# Mutating a minibinder against integration host factor subunit alpha

The target is bacterial integration host factor subunit alpha.

Target sequence: MTLTKADIIARVYANGQLTKAEAADSIEESLRLIKEALGSGDEVLVSGFGKWSVRDKNQRRGRNPQTGDPLTLPPRRVVTFRPSRVLKAKIQP

Starting binder sequence: MKPLSDEEAEEILENILDLLARLSPALARVIRSEIEEMIAGGVSAAQIVENAYLVQMKKGSYDEEEDALLDILIGILEAKDKYLLNQ

Predicted complex (target, then binder):
Amino acid sequence: MTLTKADIIARVYANGQLTKAEAADSIEESLRLIKEALGSGDEVLVSGFGKWSVRDKNQRRGRNPQTGDPLTLPPRRVVTFRPSRVLKAKIQP
Amino acid sequence: MKPLSDEEAEEILENILDLLARLSPALARVIRSEIEEMIAGGVSAAQIVENAYLVQMKKGSYDEEEDALLDILIGILEAKDKYLLNQ
């Protein structure tokens, strides 16, 4: 089961160091800053763990699967996690 | 290949906490406290890092930038559920 943002806020609050408003604000501000950094094209690096970066998938040519007609696919953004080489080598699923 | 040592894992956790502190010092204090509680309860630093890694690798990529941070937090907090609270 995957925790949601609301679950995470609740867990931060349950720790007891922050008020409920402070817990929510800490999560929301952190999300805003990460979104800003990655959205501007910056990489987010955690040494020894890995890095996150945004790749813009350019407008692509495709085909309508029903008719075969050419079709232009809209660009989209993908956040990619690249683990550190050392960590990946030590943790093999 | 050698498993992740406690010393290597502790350094990685410090680097994660450094990222969190740049985003929100209040959040970083809470997460540090949670990590310290887990370690005091017998969870190894390697277990925490490995869970965070596996959570990230389960998706590999994200459509939304904020999910990168959420998955870091999920990996750490879920380790408490897995290794401390439900043992």

All structures and binding outcomes here are computed predictions, and none has been checked by experiment.

## 1. R29->S

R29, on binder helix 2, only grazes the target's loop residues Q17 and L18. With serine in its place, predicted binding is essentially unchanged, and the starting sequence remains the working design. S29 hydrogen bonds to target Q17, and binder V30 also reaches that residue. The new polar bonding may do little more than replace bonds to water.

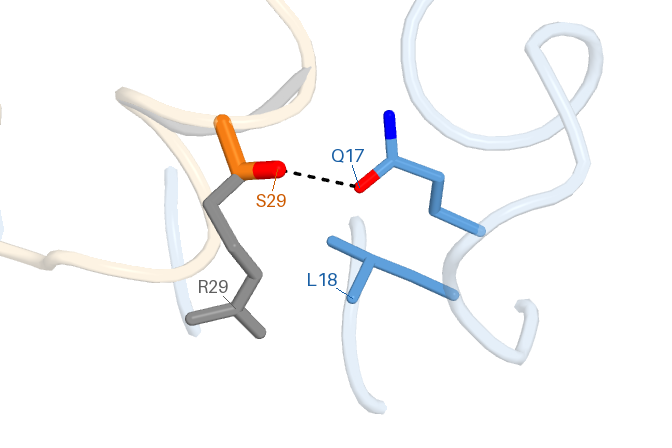
R29->S beside target Q17 and L18, with the old side chain gray, the new one orange and target residues blue. These views use one predicted model apiece and draw its polar contacts as dashes; the text follows the consensus of the predictions, so the two can differ.

## 2. K2->P

K2 lies in the binder's N-terminal loop, in glancing contact with target K90. The mutant is predicted to bind better and becomes the working design. Proline touches K90 just as lightly, so contacts do not explain the gain. It may stiffen the loop, or help by removing a positive charge near the target's lysine.

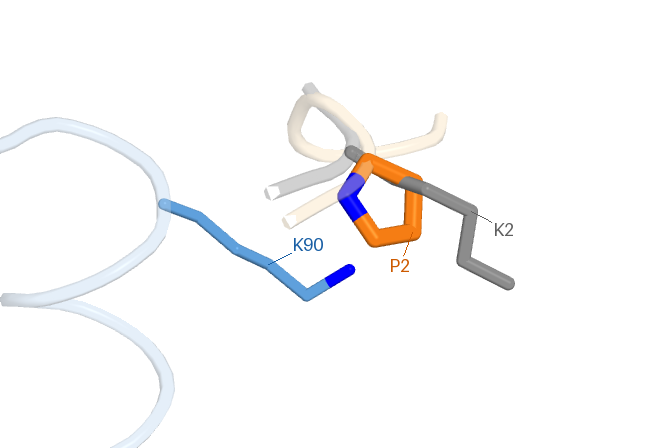
K2->P next to target K90.

## 3. L19->D/E34->K

L19 on binder helix 1 rests against the target's strand residues V44 and V46, while E34 on helix 2 hydrogen bonds to target N15. The pair is computed to be strongly unfavorable and is dropped. No reliable pose emerges for the mutant. Burying a carboxylate against valines is a likely cost, although the charge reversal at 34 could contribute.

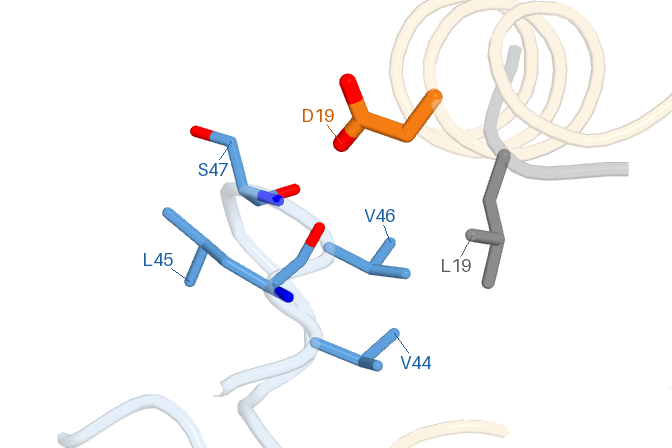
L19->D, overlaid on the working design's pose, with target V44, L45, V46 and S47.

## 4. I12->H/E34->Y

I12 on binder helix 1 lies over target G48 and F49, and E34 is the hydrogen-bond partner of target N15. This mutant is predicted to bind far worse, so the working design stands. The complex is too uncertain to read contacts from. A polar imidazole probably suits the surface of F49 poorly, but this mutant and the previous one both lose E34, so neither separates the causes.

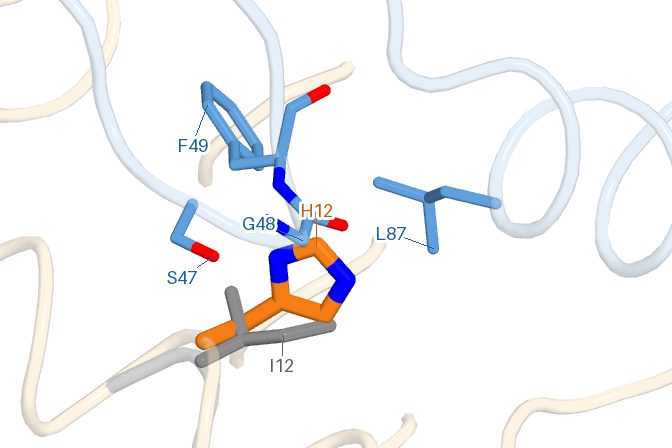
I12->H, superimposed on the working design's pose, near target S47, G48, F49 and L87.

## 5. L27->T

From helix 2, binder L27 leans on I27 of a target helix. Threonine here is computed to be highly unfavorable and is not kept. The binder can no longer be placed with confidence. Threonine is shorter, partly polar and a poorer helix former, so it plausibly underfills a hydrophobic site while unsettling helix 2.

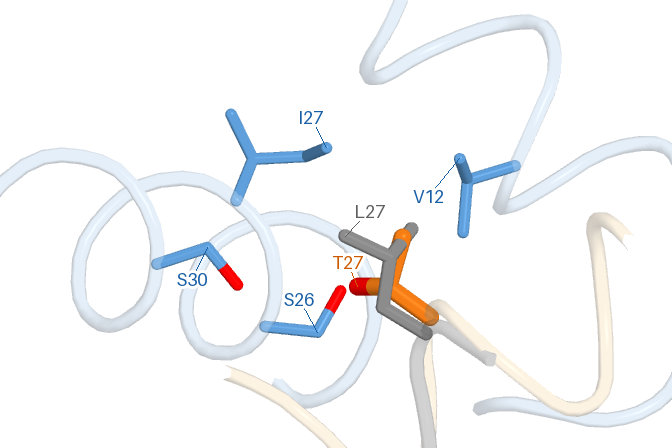
L27->T, laid onto the working design's pose, among target V12, S26, I27 and S30.

## 6. P3->I/L54->S

Both binder residues are peripheral: P3 in the N-terminal loop brushes target K90, and L54 on helix 3 brushes target I91. Predicted binding is much worse, and the pair is discarded. There is no dependable pose, and such light contacts hardly account for the loss. Serine might weaken the binder's own hydrophobic packing, or losing proline might loosen the loop.

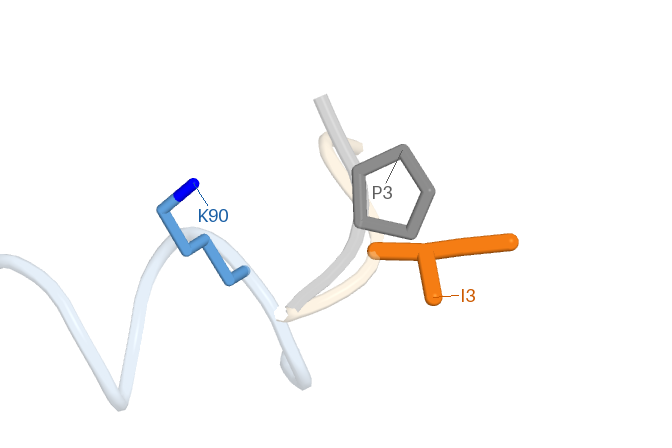
P3->I, overlaid on the working design's pose, beside target K90.

## 7. I74->A

I74 on binder helix 4 sits against L3 and I8, near the target's N-terminus. The alanine mutant is predicted to bind better and is carried forward. A74 only skims those residues, while binder E78 now meets target T2. One reading is that the branched isoleucine crowds this corner, and that a small residue with high helix propensity lets helix 4 settle more comfortably.

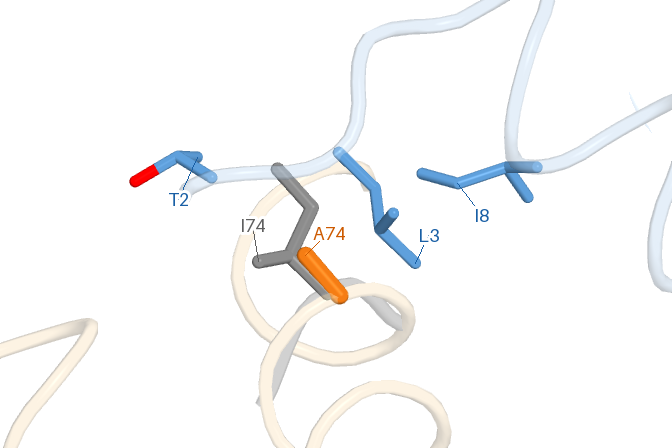
I74->A facing target T2, L3 and I8.

## 8. M1->S/I72->L

Binder M1 lies against A89 and K90 of the target's C-terminal helix, and I72 on helix 4 contacts target W52. Together the mutations are computed to be favorable, and both enter the working design.

S1 stays against A89 and hydrogen bonds to its backbone. L72 reaches target F49 as well as W52, while binder Y62 loses its packing against target V79. Leucine may fit the aromatic patch better, and serine may satisfy an exposed backbone group at the helix end, but the gain cannot be assigned to either alone.

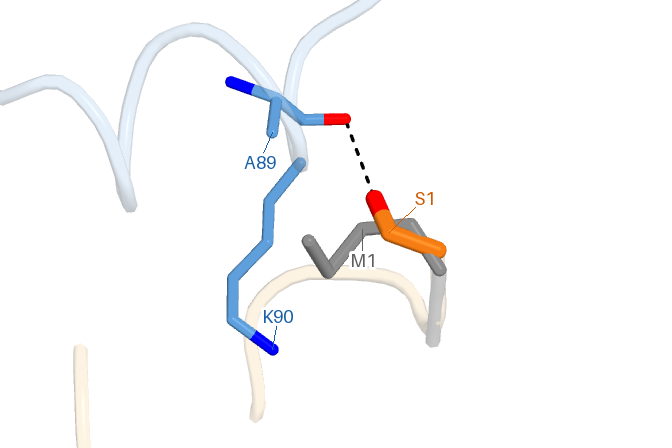
M1->S alongside target A89 and K90.

## 9. L27->I

In the current working design, binder L27 touches target V12 and I27. Isoleucine makes no appreciable difference to predicted binding, so leucine stays. The new side chain keeps those partners and adds target S26. Elsewhere, binder I16 gains target F49 and binder E66 forms a salt bridge with target K35, while binder S24 and E34 lose some packing. Since isoleucine is beta-branched too, threonine's problem is more likely its size and polarity than its branching.

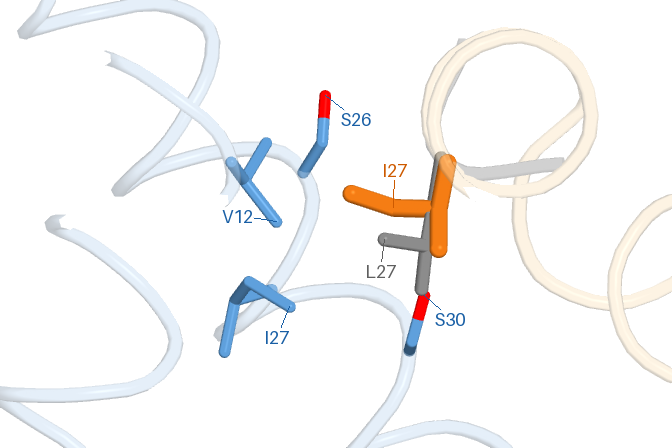
L27->I surrounded by target V12, S26, I27 and S30.

## 10. E50->S/E65->K

E50 on binder helix 3 contacts target I91, and E65 on helix 4 lies across target K35, L38 and V79. The computed effect is neutral, and neither mutation is retained. S50 largely withdraws from I91, whereas K65 keeps the old partners and adds target G39. Binder E66 pairs with target K35, and binder L4 reaches target K90. Tolerance of the charge reversal suggests that position 65 works mainly through the aliphatic stem common to glutamate and lysine.

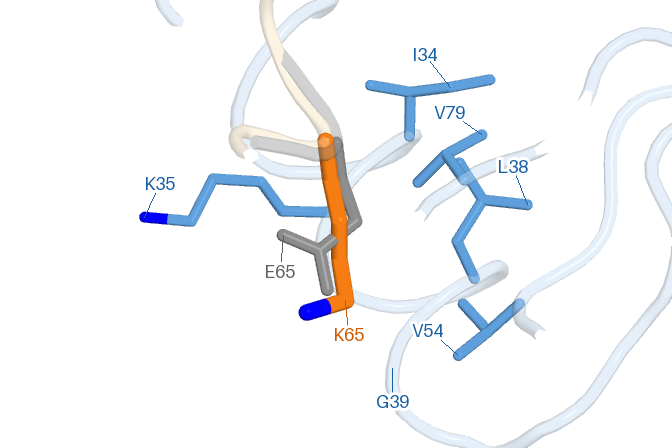
E65->K with target I34, K35, L38, G39, V54 and V79.

## 11. L54->F

Binder L54, on helix 3, is only just within reach of target I91. The phenylalanine mutant is predicted to bind about equally well, and the working design keeps leucine. The ring covers target I91 and Q92, binder Y53 gains a hydrogen bond and packing with Q92, and binder I16 meets target F49. Extra contact with the target's tail may be worth little because chain ends tend to be mobile.

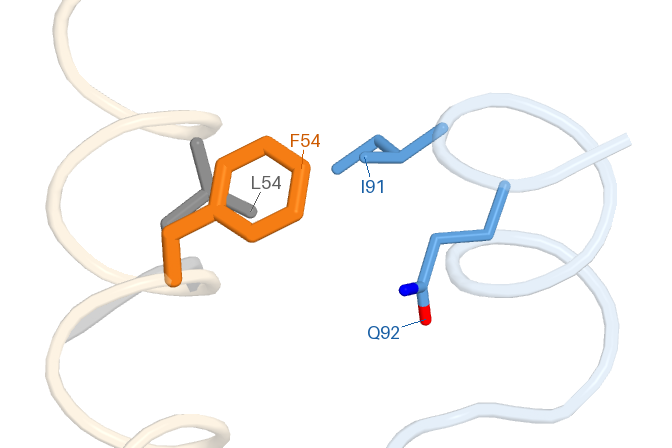
L54->F near target I91 and Q92.

## 12. Y62->W/L69->Q

Y62, in the binder loop between helices 3 and 4, pairs its backbone with that of target V79. L69 on helix 4 nestles against target S30, L31 and I34. Predicted binding holds level, and the pair is not adopted.

W62 preserves the backbone bond and spreads over target W52, V79, T80 and F81. Q69 still reaches L31 and I34. Binder L23 picks up target L33, while binder A68 loses target W52. Both mutations may be harmless, or the larger ring may offset a cost of the polar glutamine.

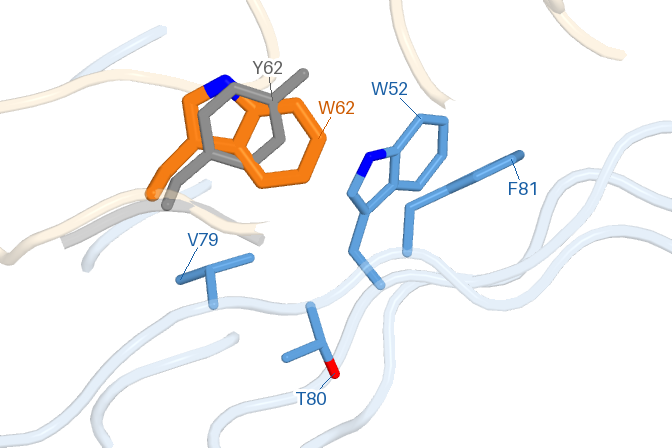
Y62->W against target W52, V79, T80 and F81.

## 13. E50->Q/L69->A

Binder E50 rests on target I91, and binder L69 on the target helix bearing S30, L31 and I34. This combination is computed to be very unfavorable and is set aside. Neither new residue holds a consistent target contact. The salt bridge from binder D63 to target R76 also goes, as does the packing of binder A68 and L77 against target W52 and I8, respectively.

Alanine probably leaves a gap at 69 that leucine or glutamine can fill. The earlier tolerance of serine at 50 supports that reading, although no mutant isolates either position.

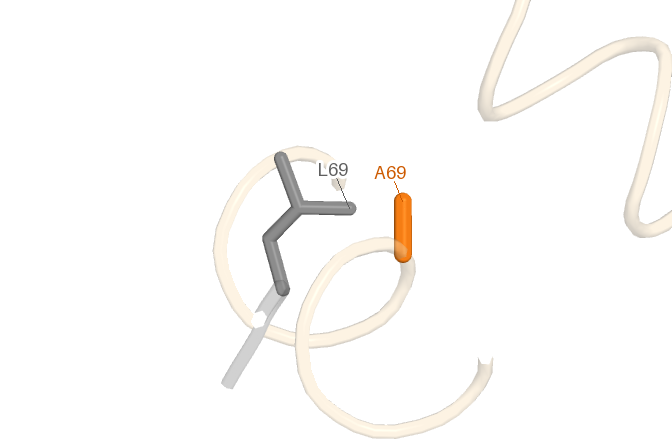
L69->A, with the previous binder laid onto the new pose and no target residue near enough to draw.

## 14. E78->G

E78 on binder helix 4 lies along target T2 and L3 and hydrogen bonds to their backbone. Removing the side chain leaves predicted binding much the same, and glutamate is retained. G78 has only marginal contact with target L3 and R11, and binder L77 slips off target I8. The glutamate's bonds presumably yield little net energy at an exposed, flexible terminus.

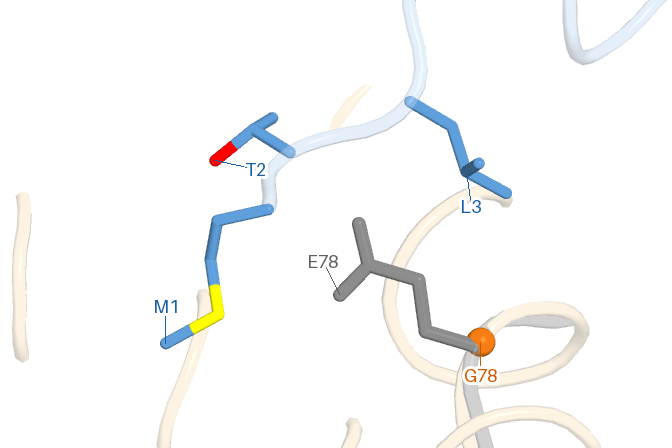
E78->G beside target M1, T2 and L3.

## 15. P3->K

P3, in the binder's N-terminal loop, makes slight contact with target K90. Lysine is computed to be neither favorable nor unfavorable and is not taken forward. It touches K90 equally lightly, and the backbone hydrogen bond from binder P2 to K90 disappears. Proline thus seems dispensable at 3, which shifts suspicion toward L54->S in mutant 6 without clearing the isoleucine.

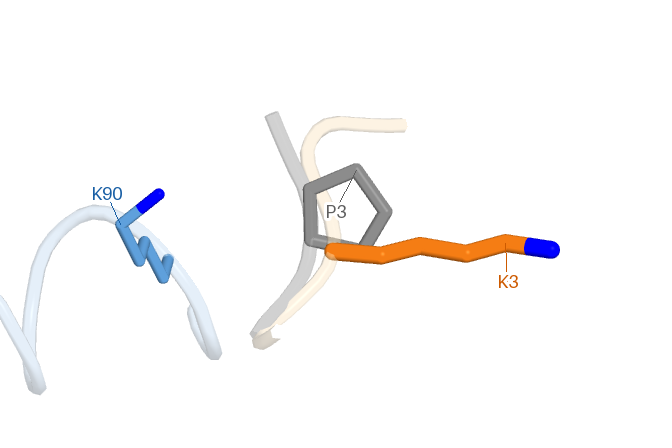
P3->K close to target K90.

## 16. N15->E

The binder's N15, on helix 1, hydrogen bonds to the backbone of target S47. The mutant is predicted to bind on a par with the working design, which stays as it is. E15 lies against S47 without that bond. A hydrogen bond that competes with water may be easy to trade for simple contact.

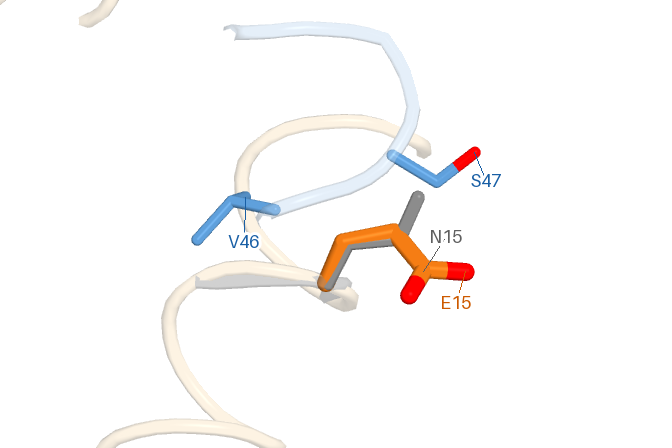
N15->E next to target V46 and S47.

## 17. L72->D

L72 on binder helix 4 presses against the aromatic rings of target F49 and W52. With aspartate, the design is predicted to bind far worse, so leucine remains. No trustworthy arrangement of the complex is found. The likely reason is that a short, charged side chain must shed water to enter this patch and cannot replace leucine's hydrophobic surface.

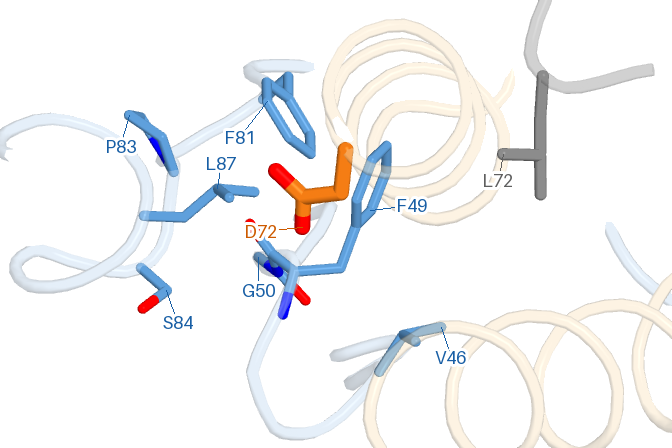
L72->D, superimposed on the working design's pose, with target V46, F49, G50, F81, P83, S84 and L87.

## 18. G60->E

G60, in the loop after binder helix 3, makes a main-chain hydrogen bond with the backbone of target F81. Computed binding scarcely moves, and glycine is kept. E60 loses that bond and merely grazes target T80. Binder S61, L4 and I16 gain contact with target V78, K90 and F49, respectively, so small adjustments in the loop and beyond may compensate.

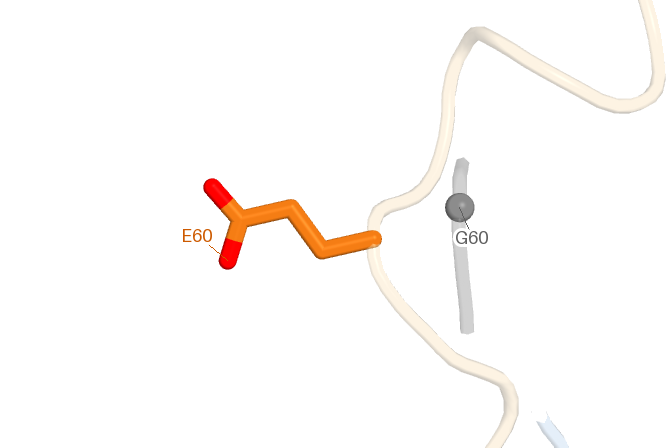
G60->E, with no target residue close enough to be drawn.

## 19. D71->T

D71 on binder helix 4 sits at the fringe of the interface, just touching target T2. The mutation is neutral for predicted binding and is left out. T71 has no persistent target partner. Binder L23, Y53 and Y62 gain packing with target L33, Q92 and V79, respectively, while binder G60 loses its backbone bond to target F81. Position 71 probably contributes little directly.

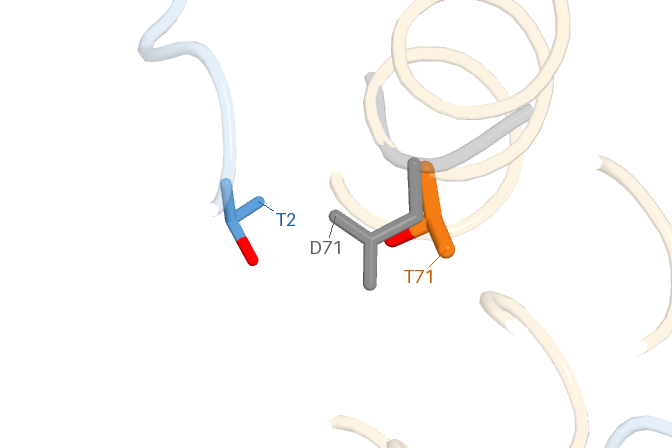
D71->T near target T2.

## The final design and what the target wants

The best design in the series is mutant 8, which carries M1->S/K2->P/I72->L/I74->A and is predicted to bind far better than the start, with a confidently modelled interface.

Final binder sequence: SPPLSDEEAEEILENILDLLARLSPALARVIRSEIEEMIAGGVSAAQIVENAYLVQMKKGSYDEEEDALLDLLAGILEAKDKYLLNQ

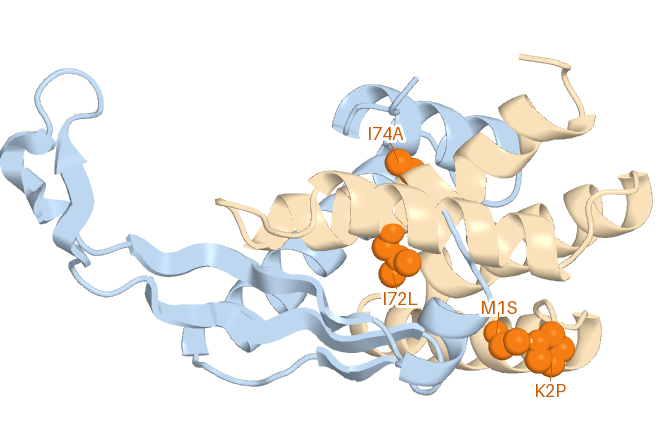
The whole final complex, with the target pale blue, the binder pale orange and the side chains that differ from the start as orange spheres.

The predictions favor full-sized aliphatic side chains over the target's hydrophobic patches. The clearest cases are leucine at binder position 72, against target F49 and W52, and leucine or isoleucine at 27, against target V12 and I27. Paired mutations suggest, less directly, keeping binder I12 over target G48 and F49, binder L19 over target V44 and V46, a side chain at 69 long enough to reach target L31 and I34, and a hydrophobic residue at 54. Binder Y53, Q56 and M57 also make broad modelled contact, and binder E8, D63 and D81 form salt bridges with target K90, R76 and R11, though none of these is tested by mutation.

Toward the edges, the predictions favor proline at binder position 2, alanine over isoleucine at 74, and serine at 1 in company with L72. Adding or removing peripheral hydrogen bonds, as at 15, 29 and 78, changes little. The main thing they disfavor is a short polar or charged side chain in a hydrophobic site, such as threonine at 27 or aspartate at 72.